Minibinder design against an anti-sigma factor antagonist

The target is an anti-sigma factor antagonist from unclassified Cyanobacteriota.

Target sequence: MIFDELPGNATTETQAIRIEARPLEACIVLDLHGDQFTYPYTSSLKTHVETLIEQGHSKFVLNFSDIKMVDSFGLATILSAMKLARAAGGNLALCGVSEAVEKLVKLTHLERVLDIWPNESQAAYYLSN

Starting binder: MSPEERAFLEAAERIERTGSAKDLQGFVVAYVELAEYLLRGGLPSEEAVDLFLRVVNQYLRSA

Co-folded model of the target and the binder:
């Protein structure tokens, strides 16, 4: 008997990431709320950064304190957002990165590229100086 | 050459040519897949890591 949900109408049960922007010193902090910064919900970060750049911001702190997992698409999105910030004359840094996320960063050797700090205050100080 | 290595090198060629965010995505995905493949049979070669970091840094500078 076919009472199962059809694949074409099924909504994915993965949670979209909610992003909240707030000022801190000369930076905007982007709080990433949700468990997973993974395909297909990573593109909202790029959209937020683009919008904030249009408003004249260029220094961004990504707060990963709630994030438990990042995939390769998430890493690529972070790099694209960093390029946008640098093109606007600023930069992008991360804070609150979990042990699990740090392992993926180290596996990919992106610790040599990404600016990761323990907390938002240190990240904001780095971006301001 | 393994399929993972070929995919990585082809993705590197694409992102170096285009500089696009879409091709960066494909390049990072291919690199992670190559790294996971090599961990089953070894570690990523220094050459693969060096290529990855050079292309990523070039992408970030091309703004």
């Amino acid at each position: 008997m076919i009472f199962d949900e059809l694949p074409g109408n099924a909504t994915t049960e993965t949670q979209a990431i909610r992003i909240e922007a707030r000022p801190l010193e000369a930076c905007i902090v982007l709080d990433l709320h949700g468990d997973q910064f993974t395909y297909p919900y990573t593109s909202s970060l790029k959209t937020h950064v683009e919008t904030l750049i249009e408003q004249g911001h260029s220094k961004f702190v990504l707060n990963f304190s709630d994030i438990k997992m990042v995939d390769s698409f998430g890493l690529a999105t972070i790099l694209s957002a960093m390029k946008l910030a640098r093109a606007a004359g600023g930069n992008l840094a991360l804070c609150g990165v979990s042990e699990a996320v740090e392992k993926l960063v180290k596996l990919t050797h992106l610790e040599r590229v990404l600016d990761i700090w323990p907390n938002e205050s240190q990240a904001a100080y780095y971006l301001s100086n | 050459m393994s399929p993972e290595e070929r995919a990585f090198l082809e993705a590197a060629e694409r992102i170096e040519r285009t500089g696009s965010a879409k091709d960066l995505q494909g390049f990072v995905v291919a690199y992670v897949e190559l790294a996971e493949y090599l961990l089953r049979g070894g570690l990523p070669s220094e050459e693969a890591v060096d290529l990855f970091l050079r292309v990523v840094n070039q992408y970030l500078r091309s703004a």

All structures and effects here are computed, and none is measured by experiment.

Design 1. L53W + V56Y enlarges two residues on binder helix 3: Leu53, which touches target His109 and Arg112, and Val56, which touches target Leu79 and Val113. The pair is expected to weaken binding greatly. No reliable complex emerges, perhaps because two large rings crowd this surface. The starting binder remains the running best.

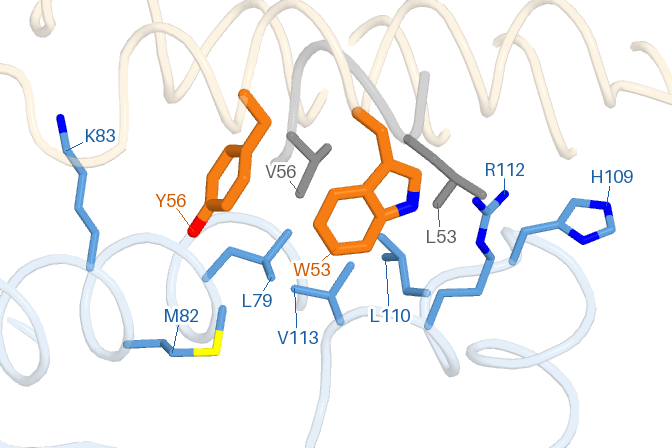
L53W + V56Y near target Leu79, His109, Arg112 and Val113, with old side chains gray, new ones orange and target residues blue. These views use one predicted model apiece and draw its polar contacts as dashes; the discussion ignores those that don't recur across predictions.

Design 2. L60W replaces a leucine late in binder helix 3 that rests on target Leu79, Met82 and Lys83. I'd call it a heavy loser for predicted binding. The binder can no longer be placed with confidence, which suggests that tryptophan is too bulky here.

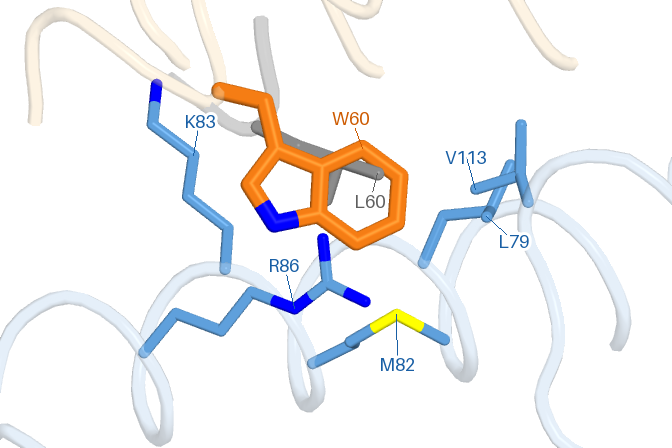
L60W beside target Leu79, Met82 and Lys83.

Design 3. Y31I changes Tyr31 of binder helix 2, which lies against target Thr108. Under this replacement, the interface is predicted to become much weaker. The binder shifts: Ile31 meets target Ala76 and Leu79, binder Leu24 loses both, and binder Gln25 leaves target Phe73. New contacts elsewhere do not compensate, so the tyrosine probably helps hold the helix in register.

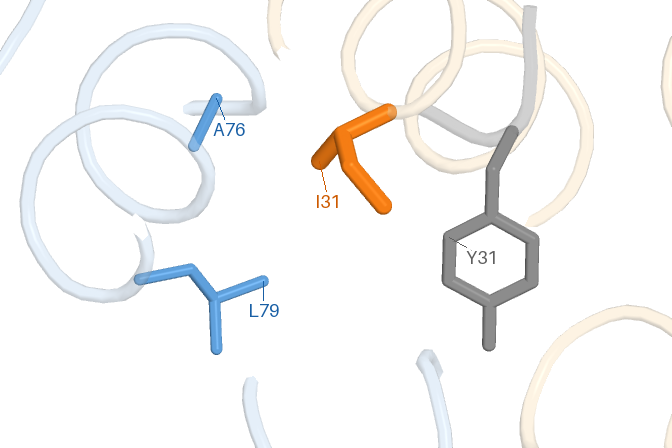
Y31I beside target Ala76 and Leu79, with the old binder overlaid on the new pose.

Design 4. Y31Q + V56L replaces binder Tyr31, next to target Thr108, and binder Val56, next to target Leu79 and Val113. Binding is expected to fall sharply, and no dependable pose appears. Losing the tyrosine ring may again be responsible, though the longer leucine could contribute.

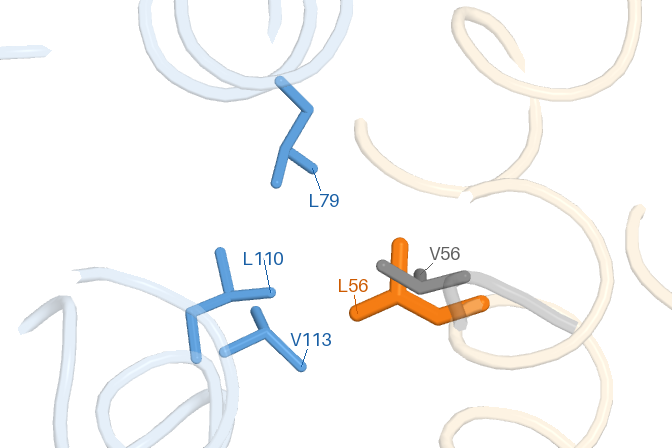
V56L near target Leu79, Leu110 and Val113.

Design 5. A21T + L24I + Q25I + V29Y reworks binder helix 2. Ala21 grazes target Lys46 and Ser80, Leu24 touches target Ala76 and Leu79, Gln25 meets target Phe73 and Ala76, and Val29 also meets that phenylalanine. I'd call the set a big loser for modelled binding. With no trustworthy pose, there are no contacts to single out a cause.

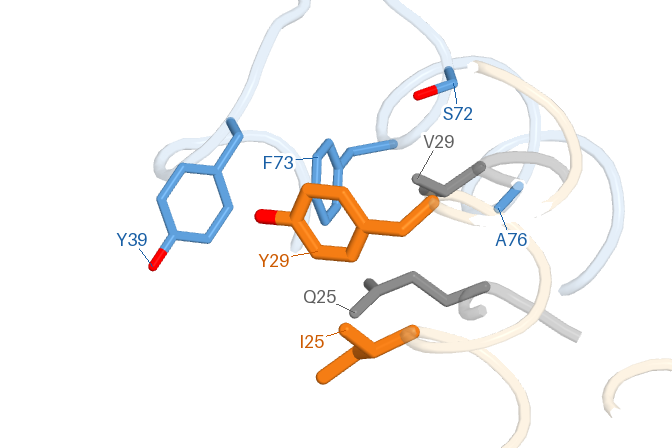
Q25I + V29Y near target Ser72, Phe73 and Ala76, with the variant overlaid on the earlier pose.

Design 6. L39I + V49L + F52T + L53A spans binder helices 2 and 3. Leu39 touches target Leu107, Val49 meets target His109, Phe52 covers target Leu110, and Leu53 touches target His109 and Arg112. Under these replacements, the computed interface becomes far weaker, with no clear binding mode. Shrinking binder residues 52 and 53 plausibly strips away hydrophobic packing.

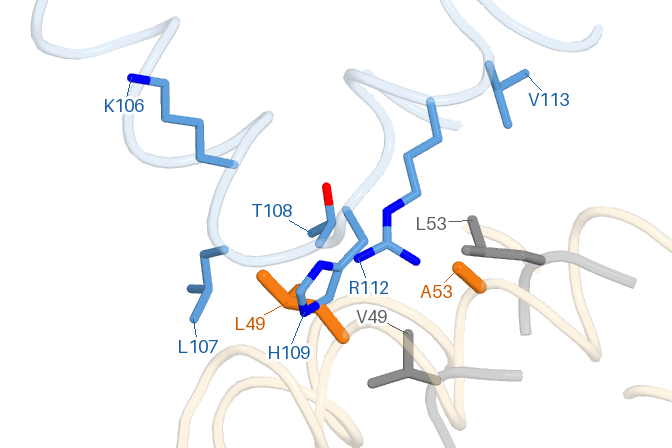
V49L + L53A near target His109 and Arg112, with the variant overlaid on the earlier pose.

Design 7. A21N + Q25N + V56Y + A63D alters binder Ala21 (close to target Lys46 and Ser80), Gln25 (on target Phe73 and Ala76), Val56 (on target Leu79 and Val113) and terminal Ala63 (on target Lys83 and Ala87). The combination is expected to weaken binding severely, and the pose is uncertain. V56Y, shared with design 1, is a suspect but is never tested alone.

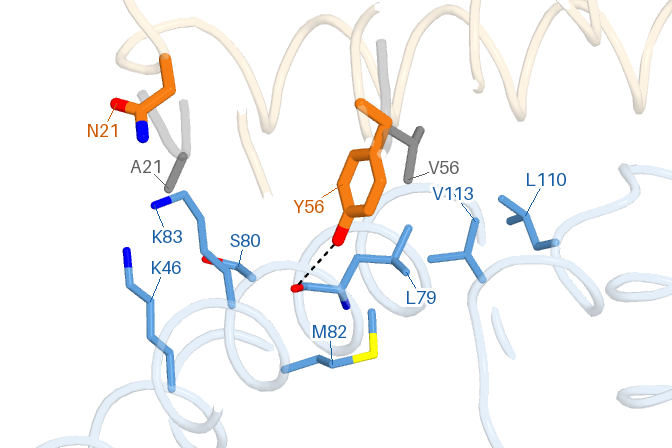
A21N + V56Y with target Lys46, Leu79, Ser80 and Val113.

Design 8. A21D + A63P replaces binder Ala21, which only brushes target Lys46 and Ser80, and binder Ala63, which rests on target Lys83 and Ala87. I'd call this pair a winner for predicted binding, and it becomes the running best. Asp21 forms a salt bridge with target Lys46, and Pro63 makes a backbone hydrogen bond to target Lys83. Binder Tyr59 loses its own backbone bond to that lysine, and binder Leu60 leaves target Leu79. The new charge pair is the likeliest benefit, although neither replacement is isolated.

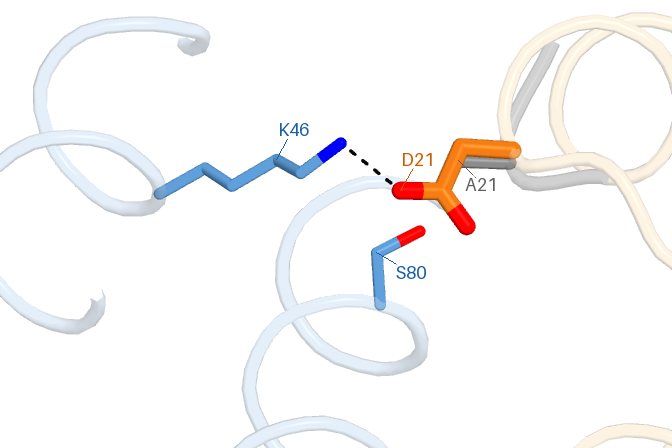
A21D beside target Lys46 and Ser80.

Design 9. L53W + Y59Q replaces binder Leu53, on target His109 and Arg112, and binder Tyr59, which hydrogen-bonds to target Ser80 and lies against it and Lys83. Under this pair, the interface is predicted to become much weaker than in the running best. No convincing pose remains. Excess bulk at 53, the lost ring at 59, or both could be responsible.

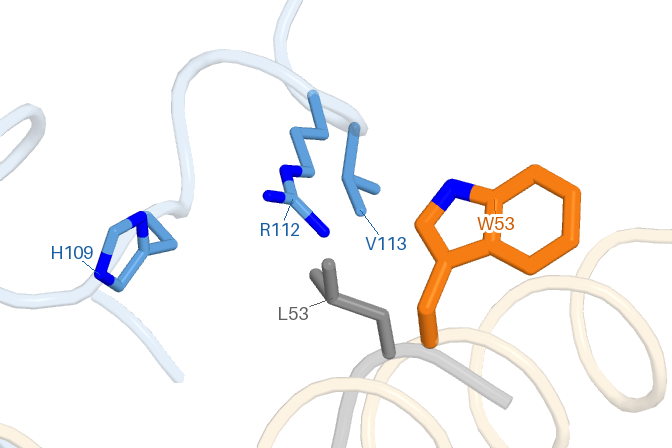
L53W near target His109, Arg112 and Val113.

Design 10. L39D puts an acid on binder helix 2, where Leu39 touches target Leu107. It is expected to improve binding and joins A21D + A63P in the running best. Asp39 touches the same target leucine and gains no partner, so the contacts do not explain the improvement.

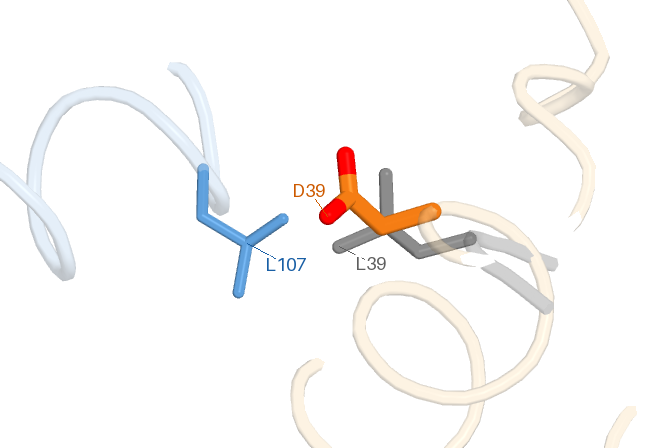
L39D beside target Leu107.

Design 11. F52L + L60F changes binder Phe52, on target Leu110, and binder Leu60, now on target Met82 and Lys83. I'd call the exchange a loser for computed binding. Leu52 keeps its partner, while Phe60 additionally reaches target Leu79, Arg86 and Val113. Wider contact need not mean better fit: the ring may crowd position 60, or leucine may underfill position 52.

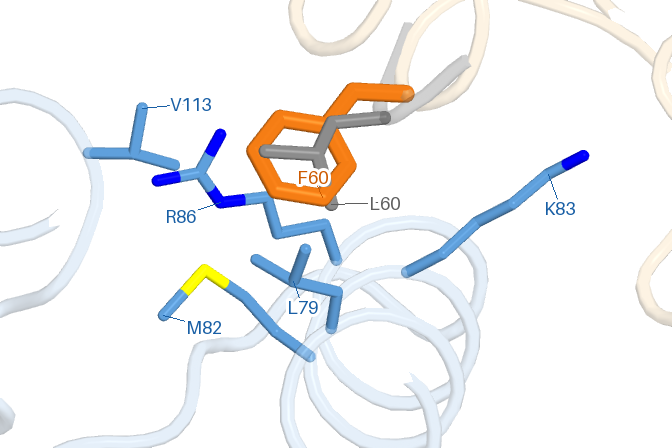
L60F among target Leu79, Met82, Lys83, Arg86 and Val113.

Design 12. Q25E + A35M + R40E + L53F replaces binder Gln25 (on target Phe73 and Ala76), Ala35 (on target Leu107) and Arg40 (no stable partner) in helix 2, plus Leu53 (on target His109 and Arg112). Under this set, the modelled interface becomes stronger, and all four enter the running best. Glu25 and Met35 keep the same partners, Glu40 still has none, and Phe53 adds target Leu110 and Val113. Binder Val56 loses target Val113, and the backbone bond to target Lys83 returns from binder Pro63 to Tyr59. Fuller hydrophobic packing may help, as may added negative charge facing a site rich in basic residues, but no single replacement can take the credit.

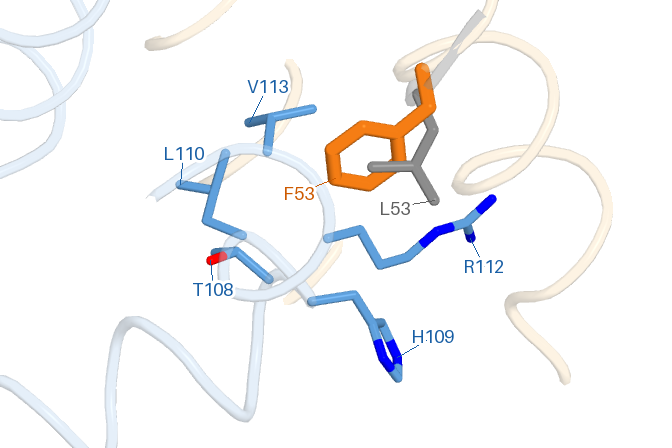
L53F near target His109, Leu110, Arg112 and Val113.

Design 13. L24Q + L60Y replaces binder Leu24, on target Ala76, and binder Leu60, on target Met82 and Lys83. The pair is expected to weaken binding. Gln24 hydrogen-bonds to target Lys83, and Tyr60 adds target Leu79 and Val113. Binder Asp21 switches its salt bridge to target Lys83, while binder Glu25 leaves target Phe73 and Ala76 for Lys46 and Ser80. These polar links may not repay the lost nonpolar packing, and a ring at 60 may again fit poorly.

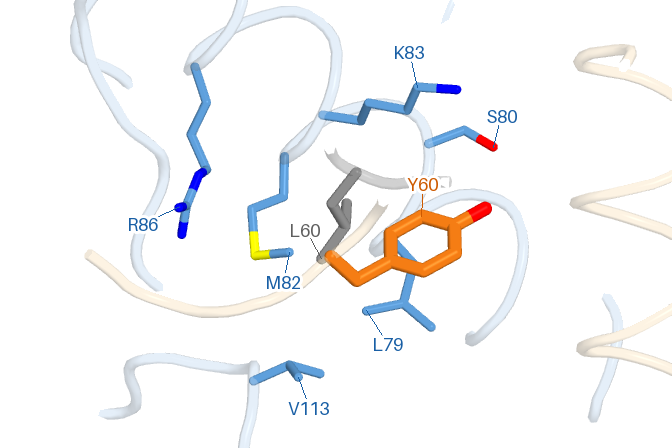
L60Y among target Leu79, Met82, Lys83 and Val113.

Design 14. L60V shortens the binder leucine that contacts target Met82 and Lys83. I'd call it a major loser for predicted binding. Val60 only skims target Leu79, Met82, Lys83 and Arg86, so it probably lacks the necessary reach. Valine is also less favorable in a helix.

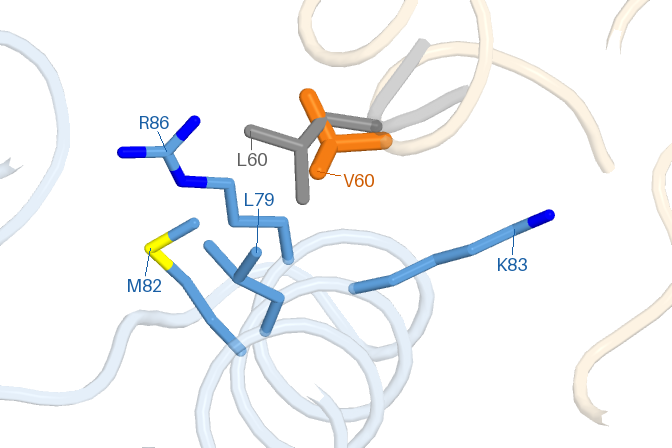
L60V near target Leu79, Met82, Lys83 and Arg86.

Design 15. E36Q + F53L + N57R + Y59W changes binder Glu36 and Asn57, which graze target Leu107 and Val113 respectively, binder Phe53, on target His109, Leu110, Arg112 and Val113, and binder Tyr59, on target Ser80 and Lys83. Under these replacements, the predicted interface is about as strong as before, and the running best stands. Leu53 keeps only target Arg112. Arg57 bonds to that arginine's backbone but brings like charges together. Trp59 gains target Leu79 and loses the hydrogen bond to target Ser80, while Gln36 stays marginal. Gains and losses may cancel.

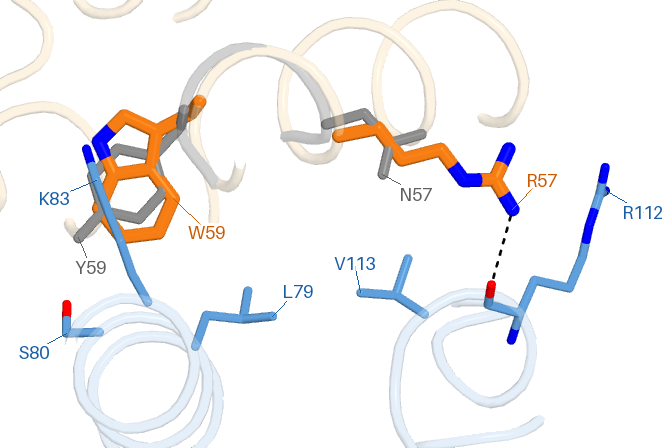
N57R + Y59W near target Leu79, Ser80, Lys83 and Arg112.

Design 16. D21V + E25K + F52D + L60W replaces binder Asp21 (paired with target Lys46), Glu25 (on target Phe73 and Ala76), Phe52 (on target Leu110) and Leu60 (on target Met82 and Lys83). Binding is expected to weaken drastically, and no reliable complex forms. Plausible causes include the lost salt bridge, a charge facing target Leu110, and the tryptophan already disfavored in design 2.

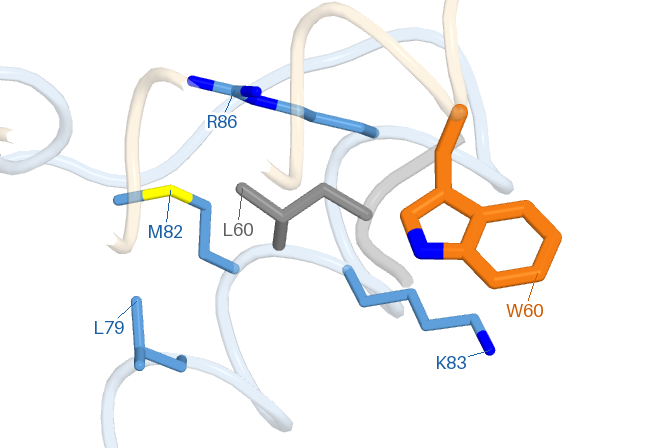
L60W near target Leu79, Met82, Lys83 and Arg86, with the variant overlaid on the earlier pose.

The overall best is design 12, which carries A21D + Q25E + A35M + L39D + R40E + L53F + A63P. Its interface is modelled with confidence, and it is predicted to bind far better than the starting binder.

Final sequence: MSPEERAFLEAAERIERTGSDKDLEGFVVAYVELMEYLDEGGLPSEEAVDLFFRVVNQYLRSP

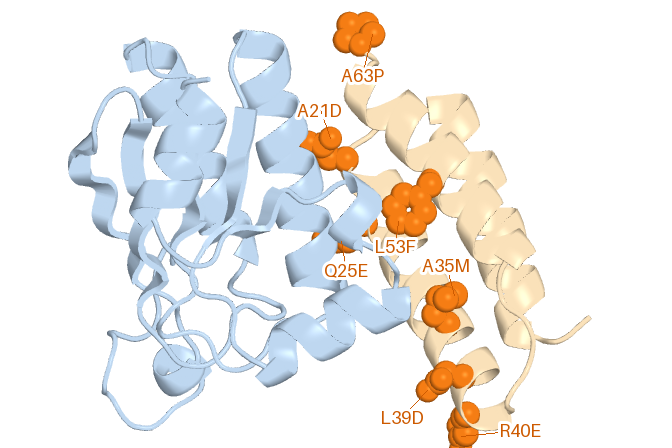
The final complex, with the target pale blue, the binder pale orange and side chains that differ from the start as orange spheres.

The predictions favor a largely hydrophobic face on binder helices 2 and 3. On helix 2, Leu24, Val28, Val29 and Val32 cover target Ser72, Phe73 and Ala76, while binder Tyr31 lies on target Thr108 and hydrogen-bonds to its backbone. On helix 3, Val49, Phe52 and Phe53 cover the target patch around His109 and Leu110, and binder Val56 meets target Leu79. Binder position 59 appears to suit an aromatic ring against target Ser80 and Lys83. Position 60 favors leucine against target Met82 and Lys83, as both tryptophan and valine do much worse on their own.

Around this face, the predictions favor binder acids: aspartate at 39, aspartate at 21 opposite target Lys46, and glutamates at 25 and 40. Only L39D shows its benefit alone, while the other acids, Met35, Phe53 and Pro63 arrive in groups. The predictions argue against removing binder Tyr31 or resizing Leu60 and, less certainly, against tryptophan at 53, larger residues at 56, or replacing Leu24 or Phe52.